# Shaping a minibinder against 5-hydroxyisourate hydrolase

The target was 5-hydroxyisourate hydrolase from Pleosporomycetidae.

Target sequence: MSTTETKPPITCHVLDTTVGRPAPSIPVLLTLHNPPPSLSSNPLTFSAQTNSDGRVTSWTPTSPFSASSVENVFQSEEGGEQMWSLRFDTEGYFGGRGVDTFFPEVEVRFRIKECQRGLRGGRREHFHVPVLLGPFGYTTYRGS

Starting minibinder: SELEREAARLQRKVRRAVRDGERLSDADFERLAEEIGRAYRRALREARRAPSRRLERLIAQFVGLMRVALILRDEAGN

Every structure and binding outcome here was predicted by computation, and none was measured.

## 1. Phenylalanine in place of Ile71

Phenylalanine in place of the binder's Ile71 reduced predicted engagement relative to the parent (the best design so far, here the starting one). Ile71, on helix 3, had packed against target Tyr141. The variant could not be placed reliably, but a rigid ring may have fitted less well than the branched chain.

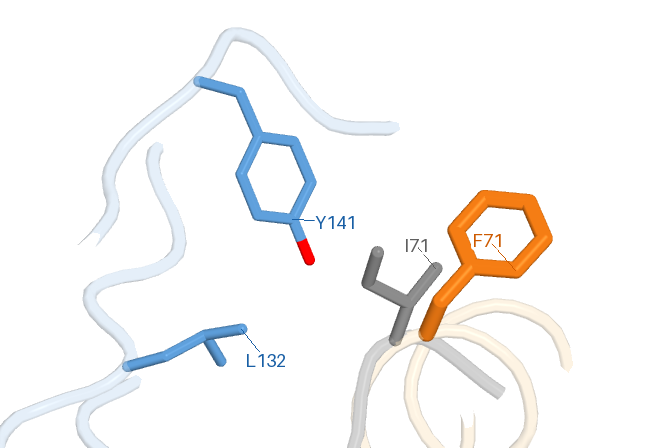
Phenylalanine (orange) in place of Ile71 (gray), overlaid on the parent's pose, with target Leu132 and Tyr141 (blue). Dashes in these pictures mark polar contacts in a single prediction; the text counts only contacts that most of the models share.

## 2. Tryptophan in place of Arg67

With tryptophan in place of Arg67, predicted affinity fell sharply. The arginine had reached from helix 3 to lie against target Leu132. No dependable pose emerged, leaving the ring's bulk and the lost charge as possible causes.

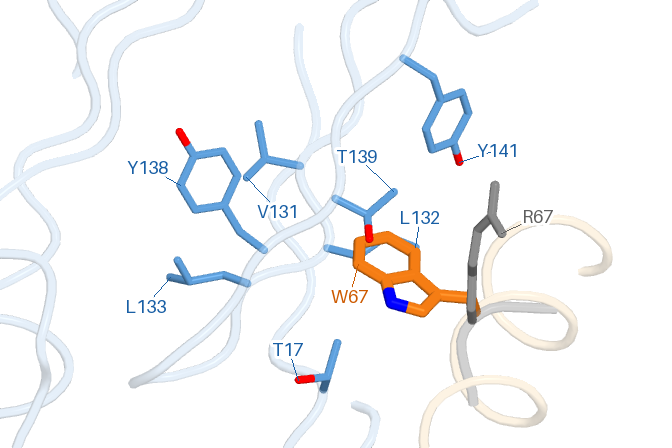
Tryptophan in place of Arg67, overlaid on the parent's pose, near target Thr17, Leu132, Thr139 and Tyr141.

## 3. Aspartate in place of Glu34

The variant with aspartate in place of Glu34 was predicted to bind better, and became the parent. Both acids formed a salt bridge from helix 2 to target Arg21, but the shorter one may have held it with less freedom.

Binder Glu30 now packed on Arg21, and binder Asp74 on target His13. These gains apparently outweighed binder Arg41 losing its hydrogen bond to target Thr18's backbone, and binder Asp26 nearing the like-charged target Asp53.

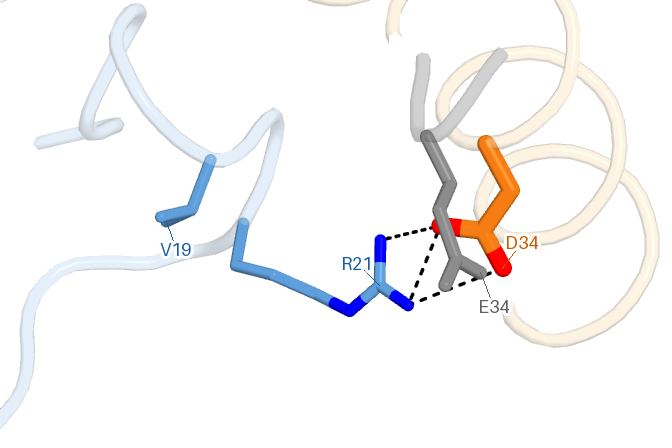
Aspartate in place of Glu34, with target Val19 and Arg21.

## 4. Glycine in place of Ala50

With glycine in place of Ala50, the modelled interaction was preserved. Neither residue made steady contact with the target from this binder loop, which seemed to tolerate the added flexibility. The parent was kept.

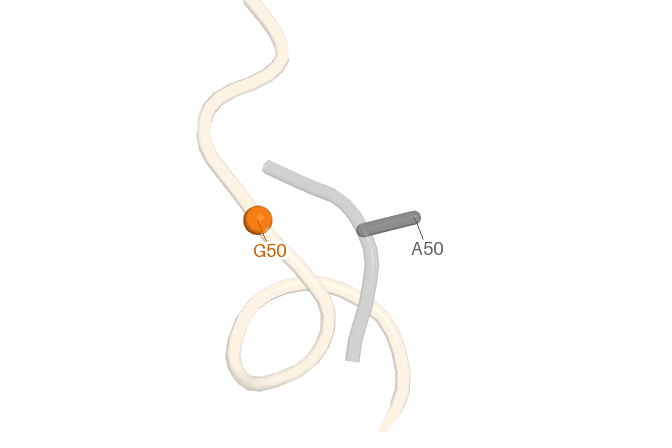
Glycine in place of Ala50, with the parent overlaid on the variant's pose and no target residue nearby.

## 5. Asparagine in place of Arg41

Asparagine in place of Arg41 was a loss for predicted binding. Arg41 no longer held the target steadily, and the variant's pose was uncertain, so contacts offered no explanation. Asparagine favors helices less than arginine does and may have unsettled helix 2.

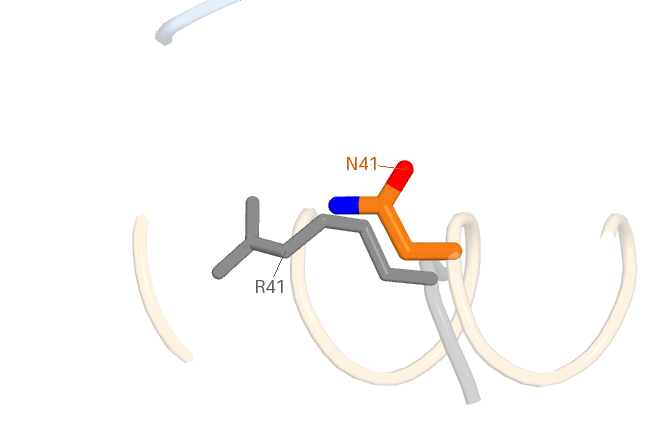
Asparagine in place of Arg41, with no target residue close enough to draw.

## 6. Glutamine in place of Arg67

With glutamine in place of Arg67, the complex was predicted to be less stable. Glutamine still lay against target Leu132 and added a hydrogen bond to target Thr139. An extra bond was therefore no guarantee of improvement, and arginine's length or charge may have mattered more.

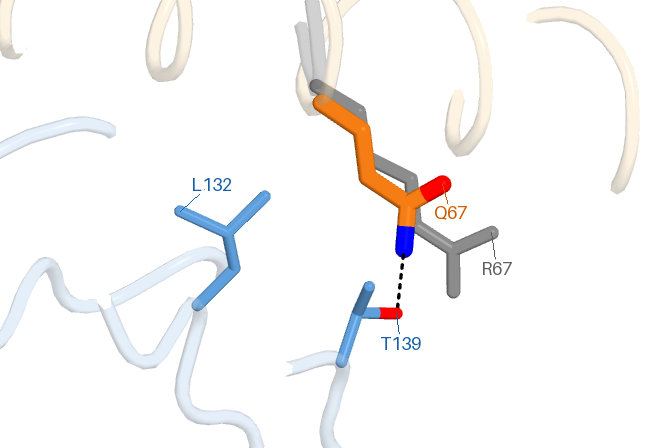
Glutamine in place of Arg67, with target Leu132 and Thr139.

## 7. Asparagine in place of Leu70

Asparagine in place of Leu70 greatly reduced predicted engagement. Leu70 had nestled from helix 3 against target Leu15, Thr17 and Gly20. The variant had no trustworthy pose, but a shorter, polar side chain would be expected to fill this largely nonpolar patch poorly.

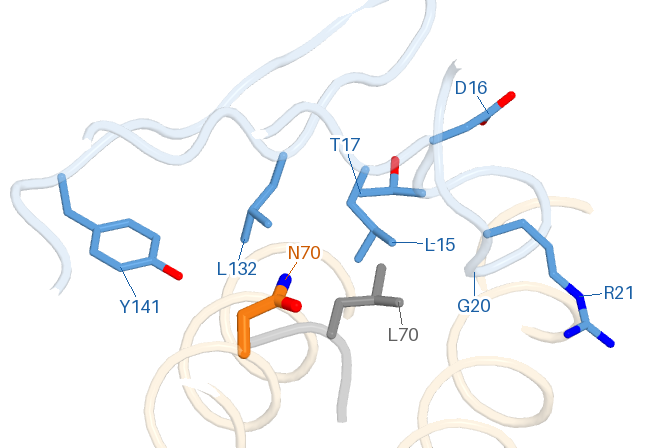
Asparagine in place of Leu70, with target Leu15, Thr17, Gly20 and Leu132.

## 8. Tyrosine in place of Gly77

As a result of tyrosine in place of Gly77, computed affinity decreased. Glycine, at the end of helix 3, had only grazed target Arg55. Tyrosine packed against it, but binder Asp74 stopped packing on target His13, suggesting that the ring disturbed the neighboring fit.

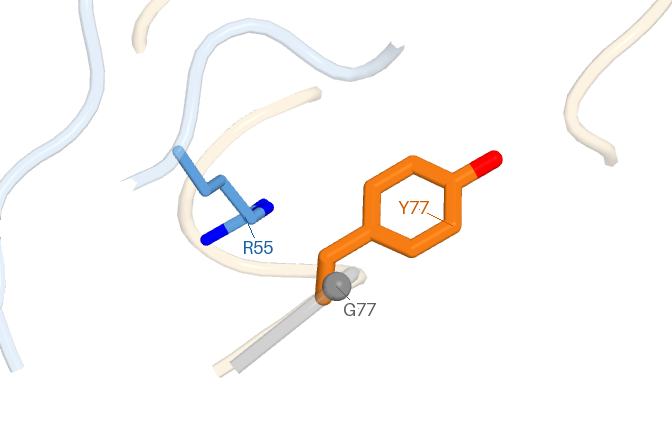
Tyrosine in place of Gly77, with target Arg55.

## 9. Isoleucine in place of Ala33

The variant with isoleucine in place of Ala33 was predicted to bind far worse. Ala33, on helix 2, had rested on target Gly20. Because glycine lets a partner come right up to its backbone, isoleucine probably lacked room, though no reliable pose confirmed this.

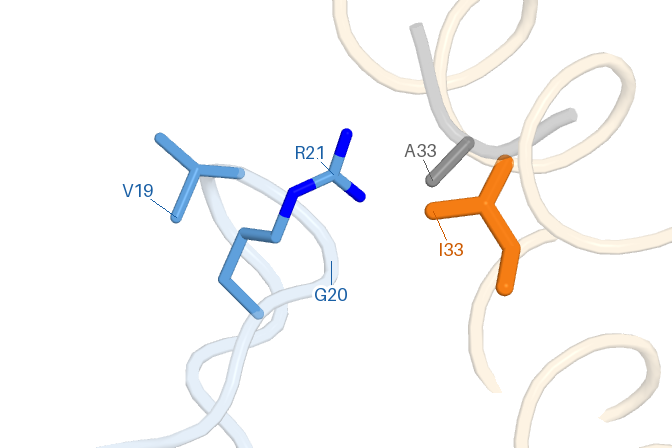
Isoleucine in place of Ala33, with target Val19, Gly20 and Arg21.

## 10. Alanine in place of Glu56

With alanine in place of Glu56, the modelled interaction was strengthened, and the change was carried forward. Neither residue touched the target consistently, so contacts did not explain the gain. Alanine's strong helical preference may have steadied helix 3.

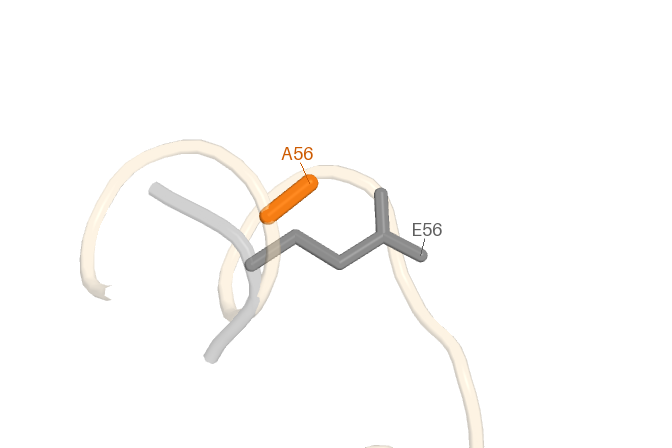
Alanine in place of Glu56, with no target residue nearby.

## 11. Tryptophan in place of Gly77

Tryptophan in place of Gly77 was a large loss for predicted binding. Glycine had just brushed target Arg55, and the variant found no convincing pose. Together with the milder setback from tyrosine, this suggested that larger rings were increasingly hard to accommodate.

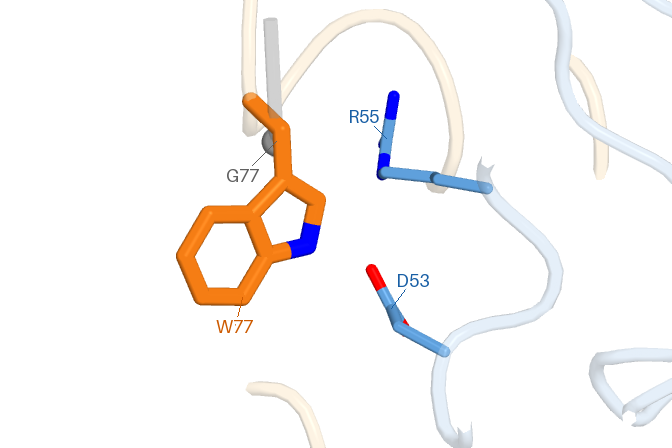
Tryptophan in place of Gly77, with target Asp53 and Arg55.

## 12. Leucine in place of Arg67

With leucine in place of Arg67, the modelled complex was much less stable. Leucine packed on target Leu132 as arginine had, so contacts did not account for the drop. All three replacements removed a long, positively charged side chain, which may have been the common cost.

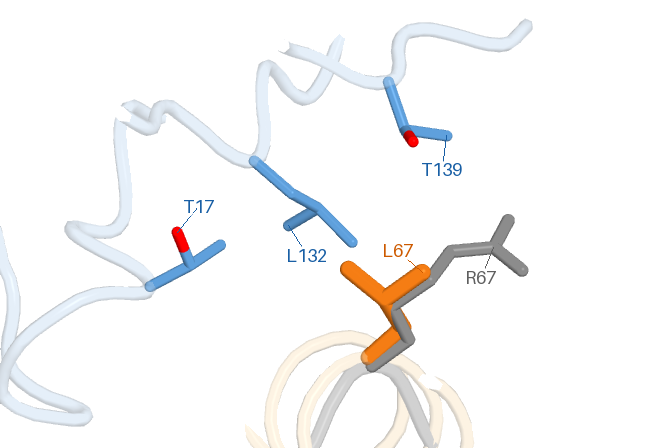
Leucine in place of Arg67, with target Thr17, Leu132 and Thr139.

## 13. Valine in place of Ala69

Valine in place of Ala69 improved predicted engagement, giving a new parent. Neither residue made lasting contact with the target. Sitting beside Leu70 on helix 3, the larger side chain may have helped indirectly by filling space within the binder.

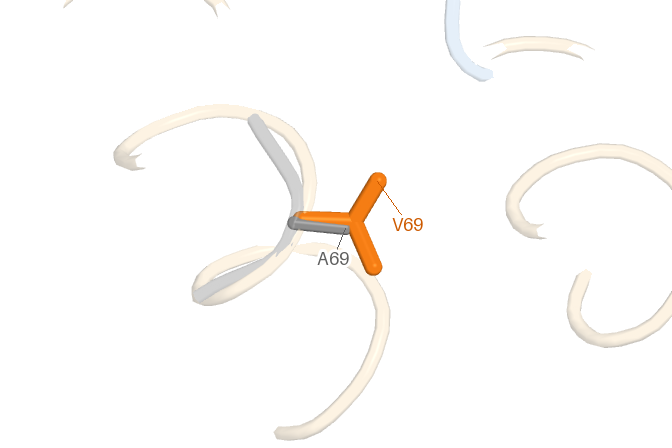
Valine in place of Ala69, with no target residue in range.

## 14. Valine in place of Leu70

With valine in place of Leu70, predicted affinity dropped steeply. Valine kept target Leu15 and Gly20 but traded Thr17 for Leu132. Binder Arg67 lost its packing on target Leu132, and binder Ile71 on target Tyr141.

A new salt bridge from binder Glu30 to target Arg21, and packing of binder Met66 on target Val19, did not compensate. Nonpolar character alone seemed insufficient without leucine's reach and shape.

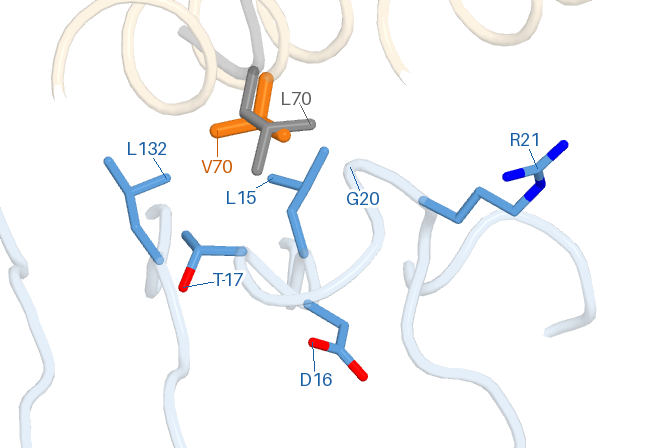
Valine in place of Leu70, with target Leu15, Thr17, Gly20 and Leu132.

## 15. Arginine in place of Glu30

The variant with arginine in place of Glu30 was expected to bind much worse. Both side chains packed from helix 2 against target Arg21, but the change set one positive charge beside another. Repulsion was the likely cost.

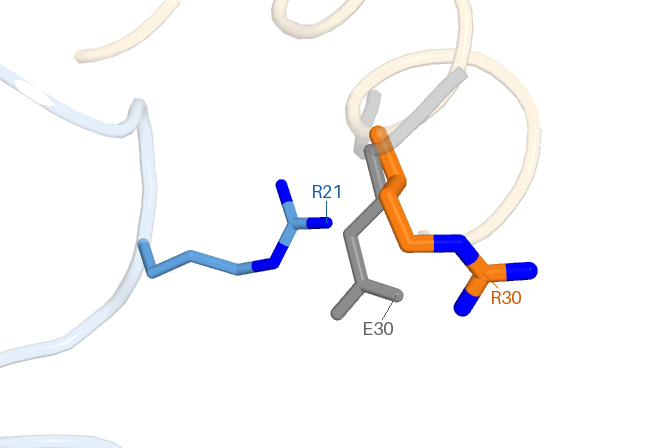
Arginine in place of Glu30, with target Arg21.

## 16. Lysine in place of Leu44

With lysine in place of Leu44, the predicted interaction was weakened. Neither residue engaged the target steadily, leaving no direct explanation. A charge replacing a nonpolar side chain on helix 2 may have loosened the binder's own packing.

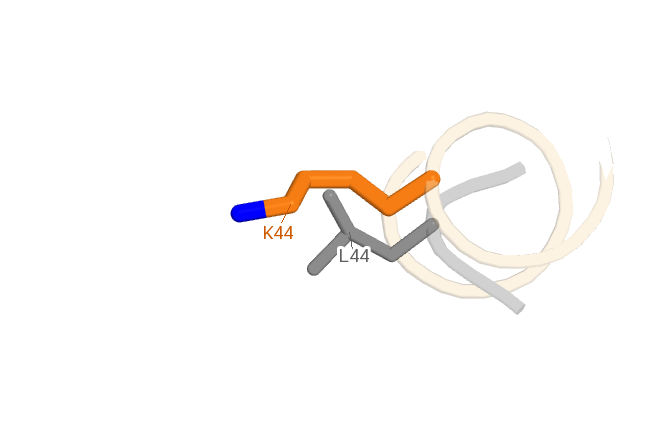
Lysine in place of Leu44, with no target residue nearby.

## 17. Threonine in place of Asp74

Threonine in place of Asp74 was a heavy loss for predicted binding. From helix 3, threonine retained hydrogen bonds to target His13 and His128, packing on His13 and Pro130, and a backbone hydrogen bond with Arg55. Being neutral, it gave up the salt bridge to Arg55, and binder Asn78 also lost its hydrogen bond to that arginine.

Binder Glu75 gained hydrogen bonds to target Tyr141 and Ser144, but these apparently could not replace the charge pair.

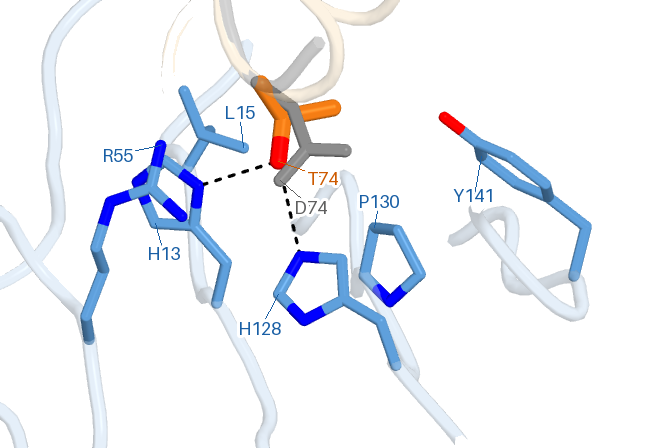
Threonine in place of Asp74, with target His13, Arg55, His128 and Pro130.

## 18. Serine in place of Asp34

With serine in place of Asp34, the computed complex was less stable. The salt bridge to target Arg21 vanished, serine found no steady partner, and binder Glu30 stopped packing on Arg21. The earlier gain from a shorter side chain thus seemed to depend on keeping the negative charge.

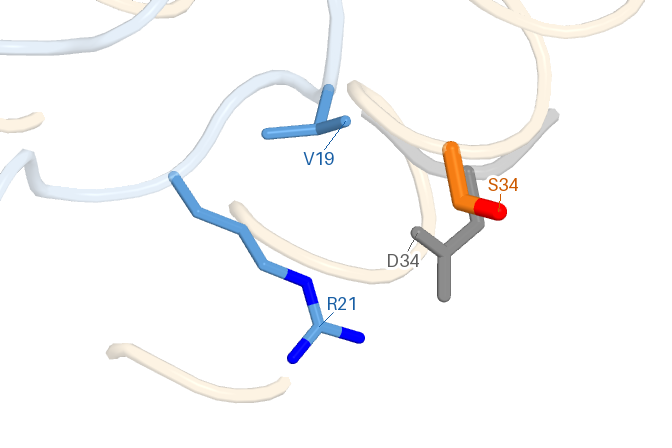
Serine in place of Asp34, with target Val19 and Arg21.

## 19. Leucine in place of Arg73

Leucine in place of Arg73 sharply reduced predicted engagement. The arginine, on helix 3, had packed on target Pro22 and formed a salt bridge with target Asp53. Leucine only skimmed target Leu15 and Arg55, probably lacking both the reach and the charge needed.

Binder Glu30 and Ile71 also lost their packing on target Arg21 and Leu132, respectively. Binder Asp26 moved away from Asp53, and binder Arg41 and Arg67 gained hydrogen bonds to target Thr18's backbone and Thr139, but these did not offset the losses.

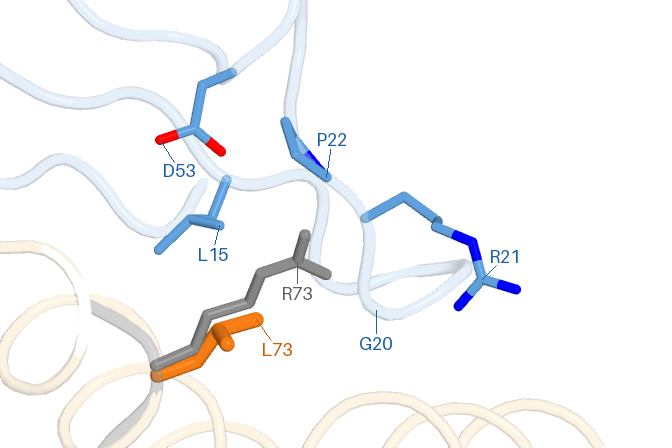
Leucine in place of Arg73, with target Leu15, Pro22 and Asp53.

## The final design and what this target wants

The best design was variant 13, carrying aspartate in place of Glu34, alanine in place of Glu56 and valine in place of Ala69. It was predicted to bind far better than the starting design, with a confidently modelled interface.

Final sequence: SELEREAARLQRKVRRAVRDGERLSDADFERLADEIGRAYRRALREARRAPSRRLARLIAQFVGLMRVVLILRDEAGN

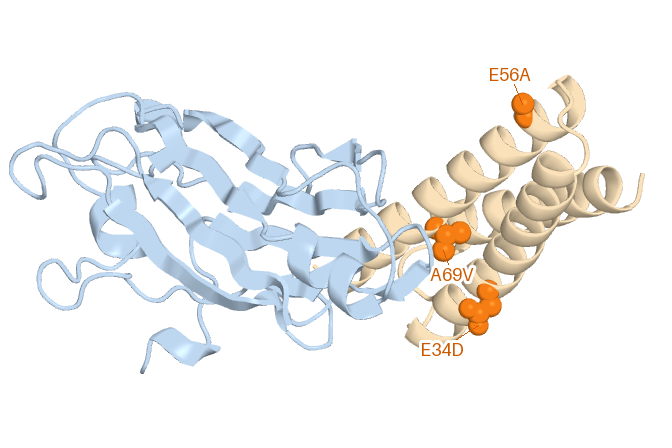
The final complex, with the target pale blue, the binder pale orange and the changed side chains as orange spheres.

The predictions favored a snug nonpolar center flanked by matched charges. At the center, they preferred binder Leu70 against target Leu15, Thr17 and Gly20, Ile71 against target Leu132 and Tyr141, and the small Ala33 against target Gly20. Binder Arg67, on target Leu132, outperformed every replacement tried.

Around this center, they favored an acid at binder position 34, preferably aspartate, for target Arg21, and Arg73 for target Asp53. Binder Asp74 paired with target Arg55 while hydrogen bonding to His13 and His128. Binder Met66 and Asn78 also contacted the target but were never varied. Away from the interface, Ala56 and Val69 were favored, as was keeping Arg41 and Leu44.

The predictions argued against bulk at binder position 33, aromatic rings at 67, 71 and 77, shorter side chains at 70, a positive charge at 30, and giving up the salt bridges from 34, 73 and 74, even where new contacts appeared elsewhere.